# Mutating a minibinder against an Alteromonas STAS/SEC14 protein

The surface this binder covered, on a STAS/SEC14 domain-containing protein from Alteromonas, was formed mainly by two stretches of chain that each ran from a loop into a helix. The binder was a helical miniprotein of 71 residues.

Target sequence, possibly a single domain: MLFARLKGTWNKEAAVSFAQRFKAQAAPLVERPWGHVVYLDDWDLCSPDMFPVIESLVEWCIDNNLKRAAQIYTPSAMKRQFLDRMVVEEMGDFTRACFDCEEAALAWLESELENLDHK

Starting binder: PTPEEREEPEEVDRMFIELFPKYEELWAYVEQGKLPVSDFNIFLALLNKKSVAAYEEAFRLYEILKAKALQ

Folding the sequences together gives this model.
Amino acid sequence: MLFARLKGTWNKEAAVSFAQRFKAQAAPLVERPWGHVVYLDDWDLCSPDMFPVIESLVEWCIDNNLKRAAQIYTPSAMKRQFLDRMVVEEMGDFTRACFDCEEAALAWLESELENLDHK
Amino acid sequence: PTPEEREEPEEVDRMFIELFPKYEELWAYVEQGKLPVSDFNIFLALLNKKSVAAYEEAFRLYEILKAKALQ
């Protein structure tokens, strides 16, 4: 399981740097179904030139066996529109869900990834 | 929490729904070279304040920046 905390107002270069580091950290996981937890409450709206960078990262992750993404943030129109712009709700076996606390996110991931192992 | 504390987040959400297409429009002007990125960043900073007062300023600033981009 891979954890990430996103903070502040990013530019395109910050998104490229993040994507490169995330792929490197995910590399040991890609041979089997995996999930990740991301903390987003402190991640601000940025300029739209970052969106394709994150879209490409998400596509790479899904193509490399990411099955579940737990997104931790307080729901708001900003976060929903911002994340919906960059991340598909589901594709094949992949899906994401929003949580306002870590305990719920981890319980969901554990249950969901365990169920995928029984397929 | 007071009624105002509960209602302001809902009002900010309603205002943001209207501001999001304007944010995308202003960025298109930046890509076309019609608006400096520094002007866009002032608008973006208002959106990130997440308050009714800042969003009222964002609506006014949008009209100024649109006019600047189209002159």
């Amino acid at each position: 399981m891979l954890f990430a905390r996103l903070k502040g107002t990013w530019n395109k270069e910050a998104a490229v740097s993040f994507a490169q580091r995330f792929k490197a950290q995910a590399a040991p996981l890609v041979e089997r179904p995996w999930g990740h937890v991301v903390y987003l409450d402190d991640w601000d709206l940025c300029s739209p030139d970052m969106f394709p960078v994150i879209e490409s990262l998400v596509e790479w992750c899904i193509d490399n066996n990411l099955k579940r993404a737990a997104q931790i943030y307080t729901p708001s129109a900003m976060k929903r529109q911002f994340l919906d712009r960059m991340v598909v709700e589901e594709m094949g076996d992949f899906t994401r869900a929003c949580f306002d606390c870590e305990e719920a996110a981890l319980a969901w991931l554990e249950s969901e990834l365990e169920n995928l192992d029984h397929k | 929490p007071t009624p105002e504390e509960r209602e302001e987040p809902e009002e900010v959400d309603r205002m943001f729904i209207e501001l999001f297409p304007k944010y995308e429009e202003l960025w298109a002007y930046v890509e076309q070279g019609k608006l400096p990125v520094s002007d866009f960043n002032i608008f973006l900073a208002l959106l990130n304040k997440k308050s009714v007062a800042a969003y009222e300023e964002a609506f006014r600033l949008y009209e100024i920046l649109k006019a600047k981009a189209l002159q």

All structures and binding outcomes here came from computation, with nothing measured in the lab. A script chose the mutations, making each candidate from the best design so far, called the parent sequence. Mutated residues always belong to the binder.

## Trp27Ile

Trp27, in the binder's first helix, lay against target Ser47, Pro48 and Asp49. With isoleucine there, the candidate ranked far lower. Of those three residues it reached only Pro48, suggesting that the broad indole ring covered a surface that a small branched side chain could not.

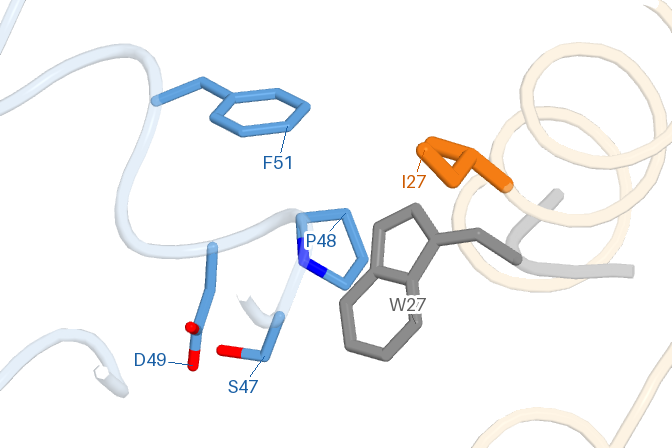
Trp27Ile, with the old side chain gray, the new one orange, and target Ser47, Pro48, Asp49 and Phe51 blue. Only one of the repeated predictions is pictured each time, with dashes for its possible hydrogen bonds; some don't hold up in repeat predictions, and the text doesn't count them.

## Tyr23Asn

One turn earlier, Tyr23 touched target Leu45, Pro48 and Phe51 and hydrogen-bonded to the backbone of Cys46. Predicted affinity fell sharply with asparagine. The binder could no longer be placed reliably, but asparagine was probably too short to replace either the ring or its hydroxyl.

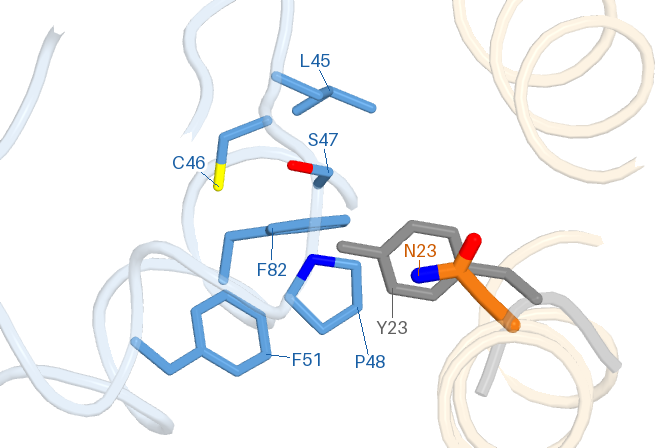
Tyr23Asn beside target Leu45, Cys46, Pro48 and Phe51.

## Glu24Phe

Glu24, also in the first helix, only grazed target Arg85. Phenylalanine made the modelled interaction stronger, and this candidate became the parent sequence. The new ring met target Pro48, Phe51 and Arg85, while binder Phe20 also gained contact with Arg85. An aromatic ring likely suited this largely nonpolar patch better than a carboxylate.

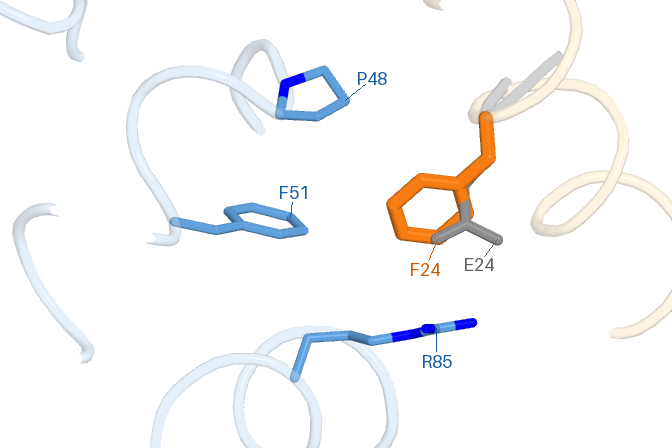
Glu24Phe with target Pro48, Phe51 and Arg85.

## Phe40Met and Leu44Val

In the binder's second helix, Phe40 rested on target Ser47 and Pro48, and Leu44 on target Leu45 and Cys46. The double mutant ranked lower. Met40 kept only the proline contact, and Val44 scarcely reached target Leu45. Both sites lost packing, so either could have been responsible.

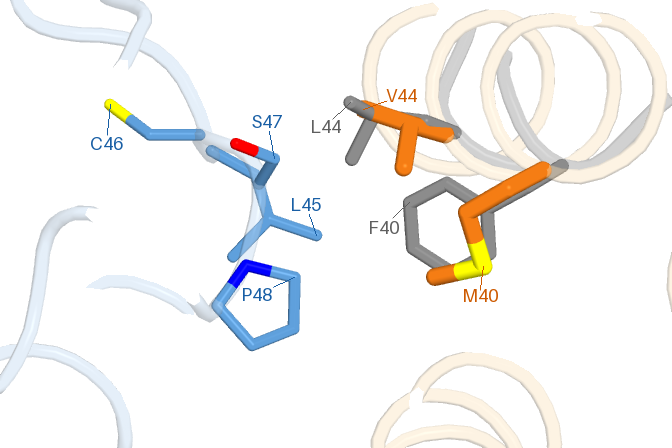
Phe40Met and Leu44Val along target Leu45 through Pro48.

## Asn48His and Lys50Glu

Asn48, in the second helix, contacted target Asp44 and Leu45, hydrogen-bonding to the latter's backbone. Lys50, in the following loop, touched target Met78 and sat near the similarly charged Lys79. When both were mutated, predicted affinity rose, and the pair was carried forward.

His48 kept both neighbours and hydrogen-bonded to target Asp44. Glu50 bonded to target Ser76 and the backbone of Ala77 and Met78. Binder Phe16, Phe20 and Tyr23 all gained contact with target Phe82, although binder Asp13 loosened its hold on Ser76 and Ala77. Trading charge repulsion for hydrogen bonds plausibly helped, but this candidate could not separate the two contributions.

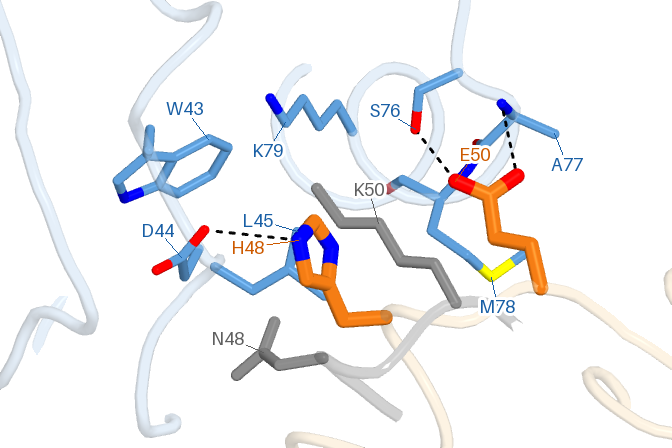
Asn48His and Lys50Glu among target Asp44, Leu45 and Ser76 through Lys79.

## Phe40Leu

Phe40, whose ring covered target Ser47 and Pro48, was now mutated alone. The modelled interaction got much weaker. Leucine made no lasting contact with the target, so hydrophobic character without the ring's reach was apparently insufficient.

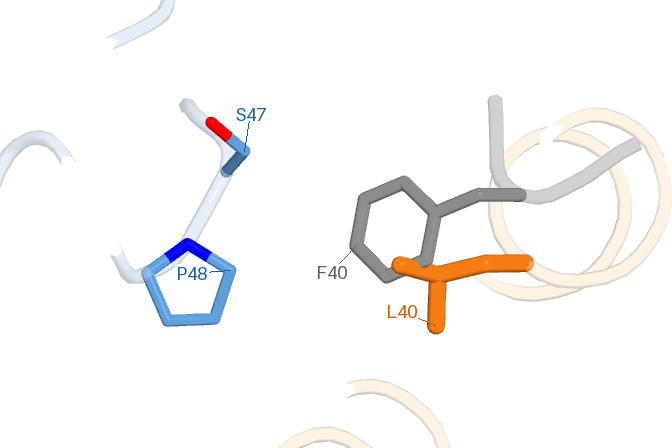
Phe40Leu opposite target Ser47 and Pro48.

## Phe40Asp

Aspartate was next to replace the ring over target Ser47 and Pro48. This candidate ranked far below the parent sequence. Asp40 found no stable partner, and binder Phe20 and Glu50 each lost a contact. A short, charged side chain probably had little to offer the proline's nonpolar face.

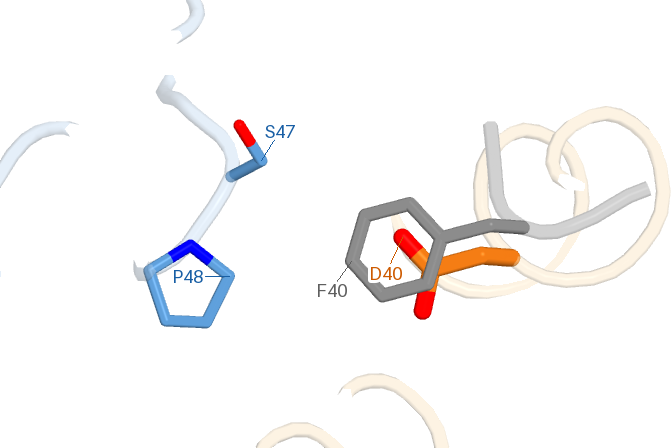
Phe40Asp near target Ser47 and Pro48.

## Leu44Pro

Leu44 sat against target Leu45 and Cys46. Changing it to proline sent predicted affinity steeply down. Pro44 only brushed target Leu45, and binder His48 lost its packing on that residue. Proline lacks the backbone hydrogen that a helix uses for bonding, so it may have disturbed the second helix as well as shortening the side chain's reach.

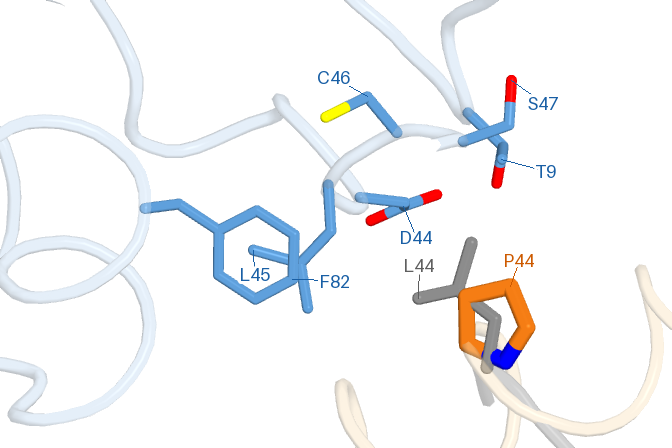
Leu44Pro with target Asp44, Leu45, Cys46 and their neighbours.

## His48Ile and Tyr55Ile

His48 touched target Asp44 and Leu45 and hydrogen-bonded to the aspartate, while Tyr55, in the third helix, had marginal contact with target Met78. Putting isoleucine at both positions weakened the modelled interaction. Ile48 retained the packing without the hydrogen bond, and Ile55 settled against Met78. The missing bond may have outweighed the added contact, though neither mutation was tested alone.

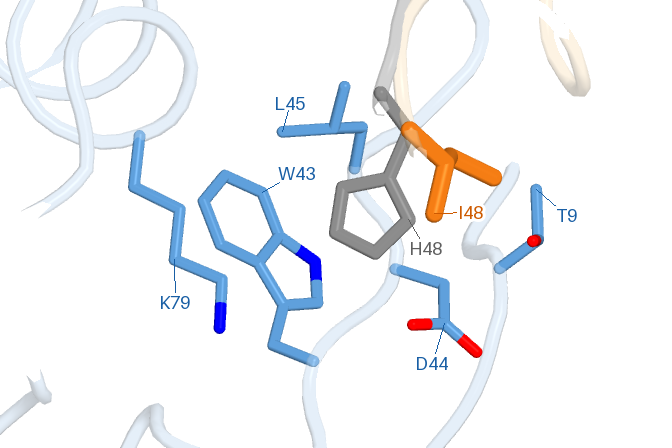
His48Ile beside target Trp43, Asp44 and Leu45.

## Trp27Met and Glu50Lys

Trp27 spanned target Ser47 through Asp49, and Glu50 hydrogen-bonded along target Ser76 through Met78. Replacing both produced a candidate that ranked far lower. No dependable bound arrangement emerged, leaving the lost ring and the restored positive charge as possible causes.

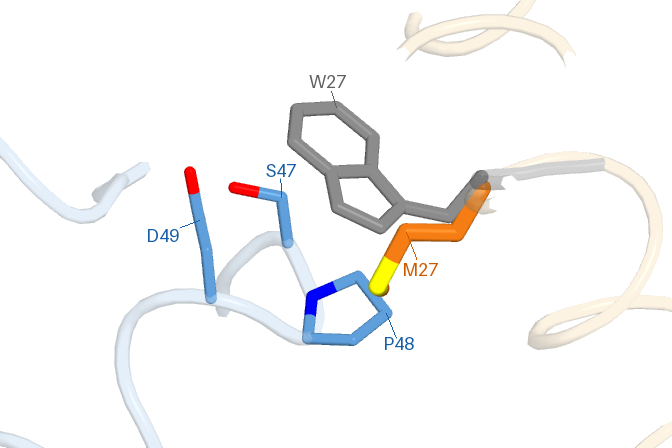
Trp27Met, overlaid on the earlier design's pose, with target Ser47, Pro48 and Asp49.

## Pro9Lys

Pro9, early in the first helix, had no consistent contact with the target. The lysine candidate ranked higher and became the parent sequence. Lys9 just skimmed target Pro75, Ser76 and Ala77. Binder Phe20 gained contact with target Gln81, while Glu50 lost its packing on Ser76 and its bond to the Ala77 backbone. These shifts did not clearly explain the gain; removing a proline may have steadied the helix.

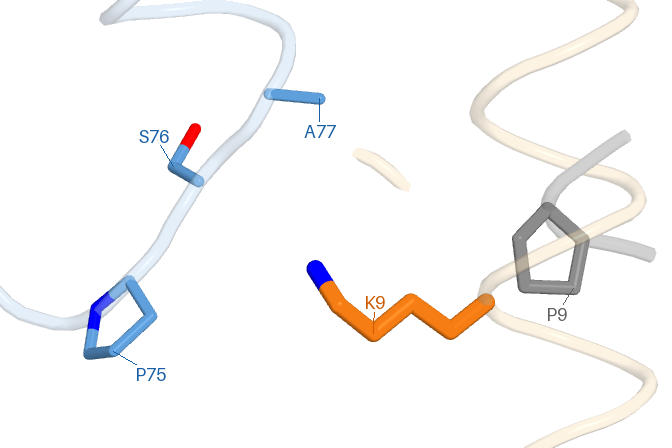
Pro9Lys near target Pro75, Ser76 and Ala77.

## Asp13Asn and Phe20Tyr

In the first helix, Asp13 lightly touched target Ala77, and Phe20 lay on target Gln81, Phe82 and Arg85. Predicted affinity was essentially unchanged by the pair, and the parent sequence stayed. Asn13 remained peripheral and Tyr20 kept Gln81 and Phe82, though both it and binder Phe24 lost Arg85. Similar side-chain shapes seemed to preserve enough of the interface.

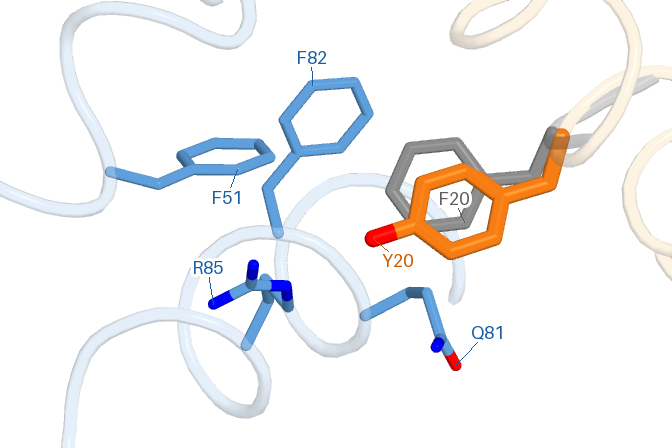
Phe20Tyr with target Phe51, Gln81, Phe82 and Arg85.

## Glu50Thr

Glu50 now hydrogen-bonded to target Ser76 and leaned on Met78. Threonine left the modelled interaction much weaker. It held no steady contact, and binder Phe16 and Phe20 lost packing despite gains elsewhere. Both its shorter reach and its lack of charge could have mattered.

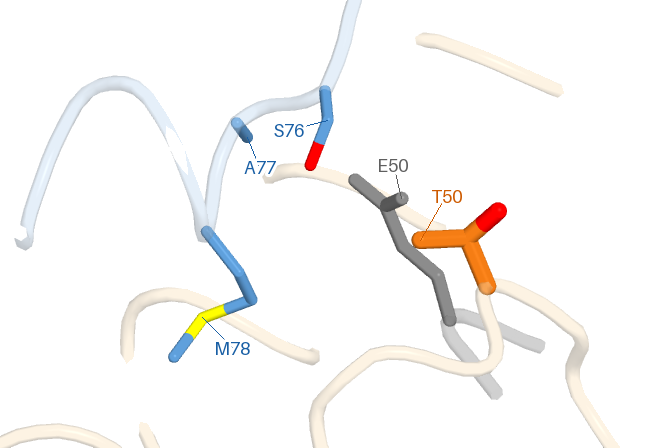
Glu50Thr facing target Ser76, Ala77 and Met78.

## Glu50Gln

The same glutamate, the partner of target Ser76 and Met78, was changed to its neutral amide counterpart. Predicted affinity fell a long way. Gln50 made only glancing contact with target Ser76 through Met78, without the hydrogen bond. Since the length was preserved, this pointed to the carboxylate, which often suits the exposed backbone amides at the start of a helix, as found here on the target.

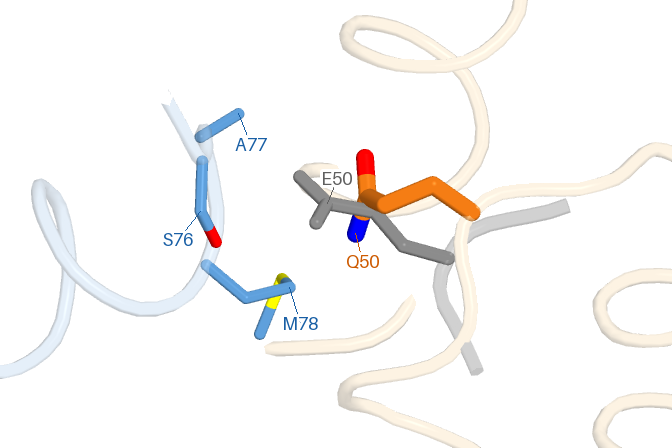
Glu50Gln beside target Ser76, Ala77 and Met78.

## Leu47Tyr

Leu47, in the second helix, was only just in contact with target Leu45 and Met78. The tyrosine candidate ranked much lower. Its ring reached target Phe82, but binder Tyr23 lost target Phe51, and His48 lost its bond to target Asp44. The extra bulk may have displaced more valuable interactions.

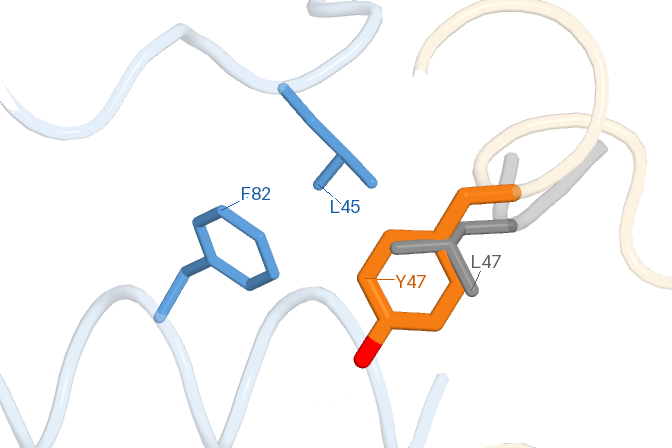
Leu47Tyr with target Leu45 and Phe82.

## Phe16Met

Phe16, in the first helix, nestled against target Met78, Gln81 and Phe82. The modelled interaction got weaker with methionine, which kept the first two partners but exchanged Phe82 for Ala77. Added contacts from binder Leu47 and Glu50 apparently did not make up for losing the aromatic pairing.

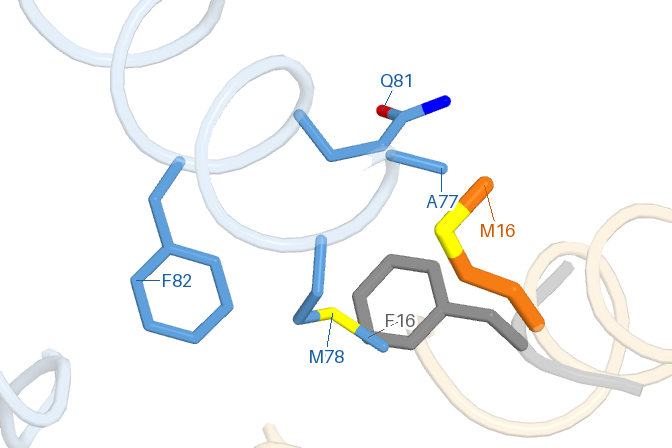
Phe16Met among target Ala77, Met78, Gln81 and Phe82.

## What this target wants from a binder

The best design combined Pro9Lys, Glu24Phe, Asn48His and Lys50Glu. It ranked far higher than the start, with a confidently predicted interface.

Final binder: PTPEEREEKEEVDRMFIELFPKYFELWAYVEQGKLPVSDFNIFLALLHKESVAAYEEAFRLYEILKAKALQ

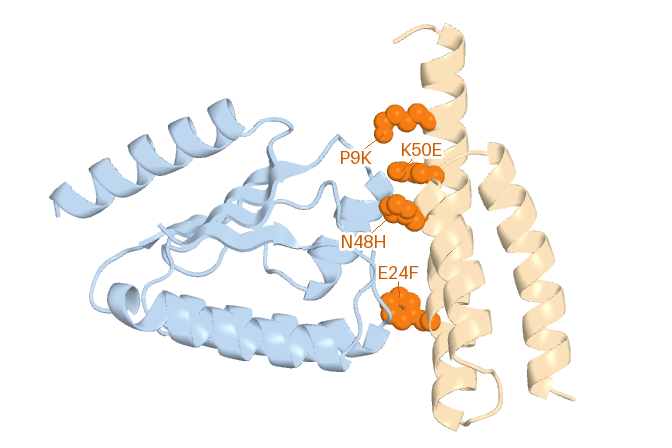
The final complex, with the target pale blue, the binder pale orange and the mutated side chains as orange spheres.

The predictions favored an aromatic cluster around target Pro48, supplied by binder Tyr23, Phe24, Trp27 and Phe40, with Tyr23 also bonding to the backbone of target Cys46. Rings at binder positions 16 and 20 covered target Gln81 and Phe82, and tyrosine appeared acceptable at 20. Leucine at binder position 44 fitted target Leu45 and Cys46.

Around that core, they favored a hydrogen-bonding histidine at binder position 48 for target Asp44 and a negatively charged glutamate at 50 for target Ser76. They disfavored replacing the rings with smaller, nonaromatic side chains, removing the negative charge at 50, putting a bulky tyrosine at 47, and having proline at helical positions 9 or 44.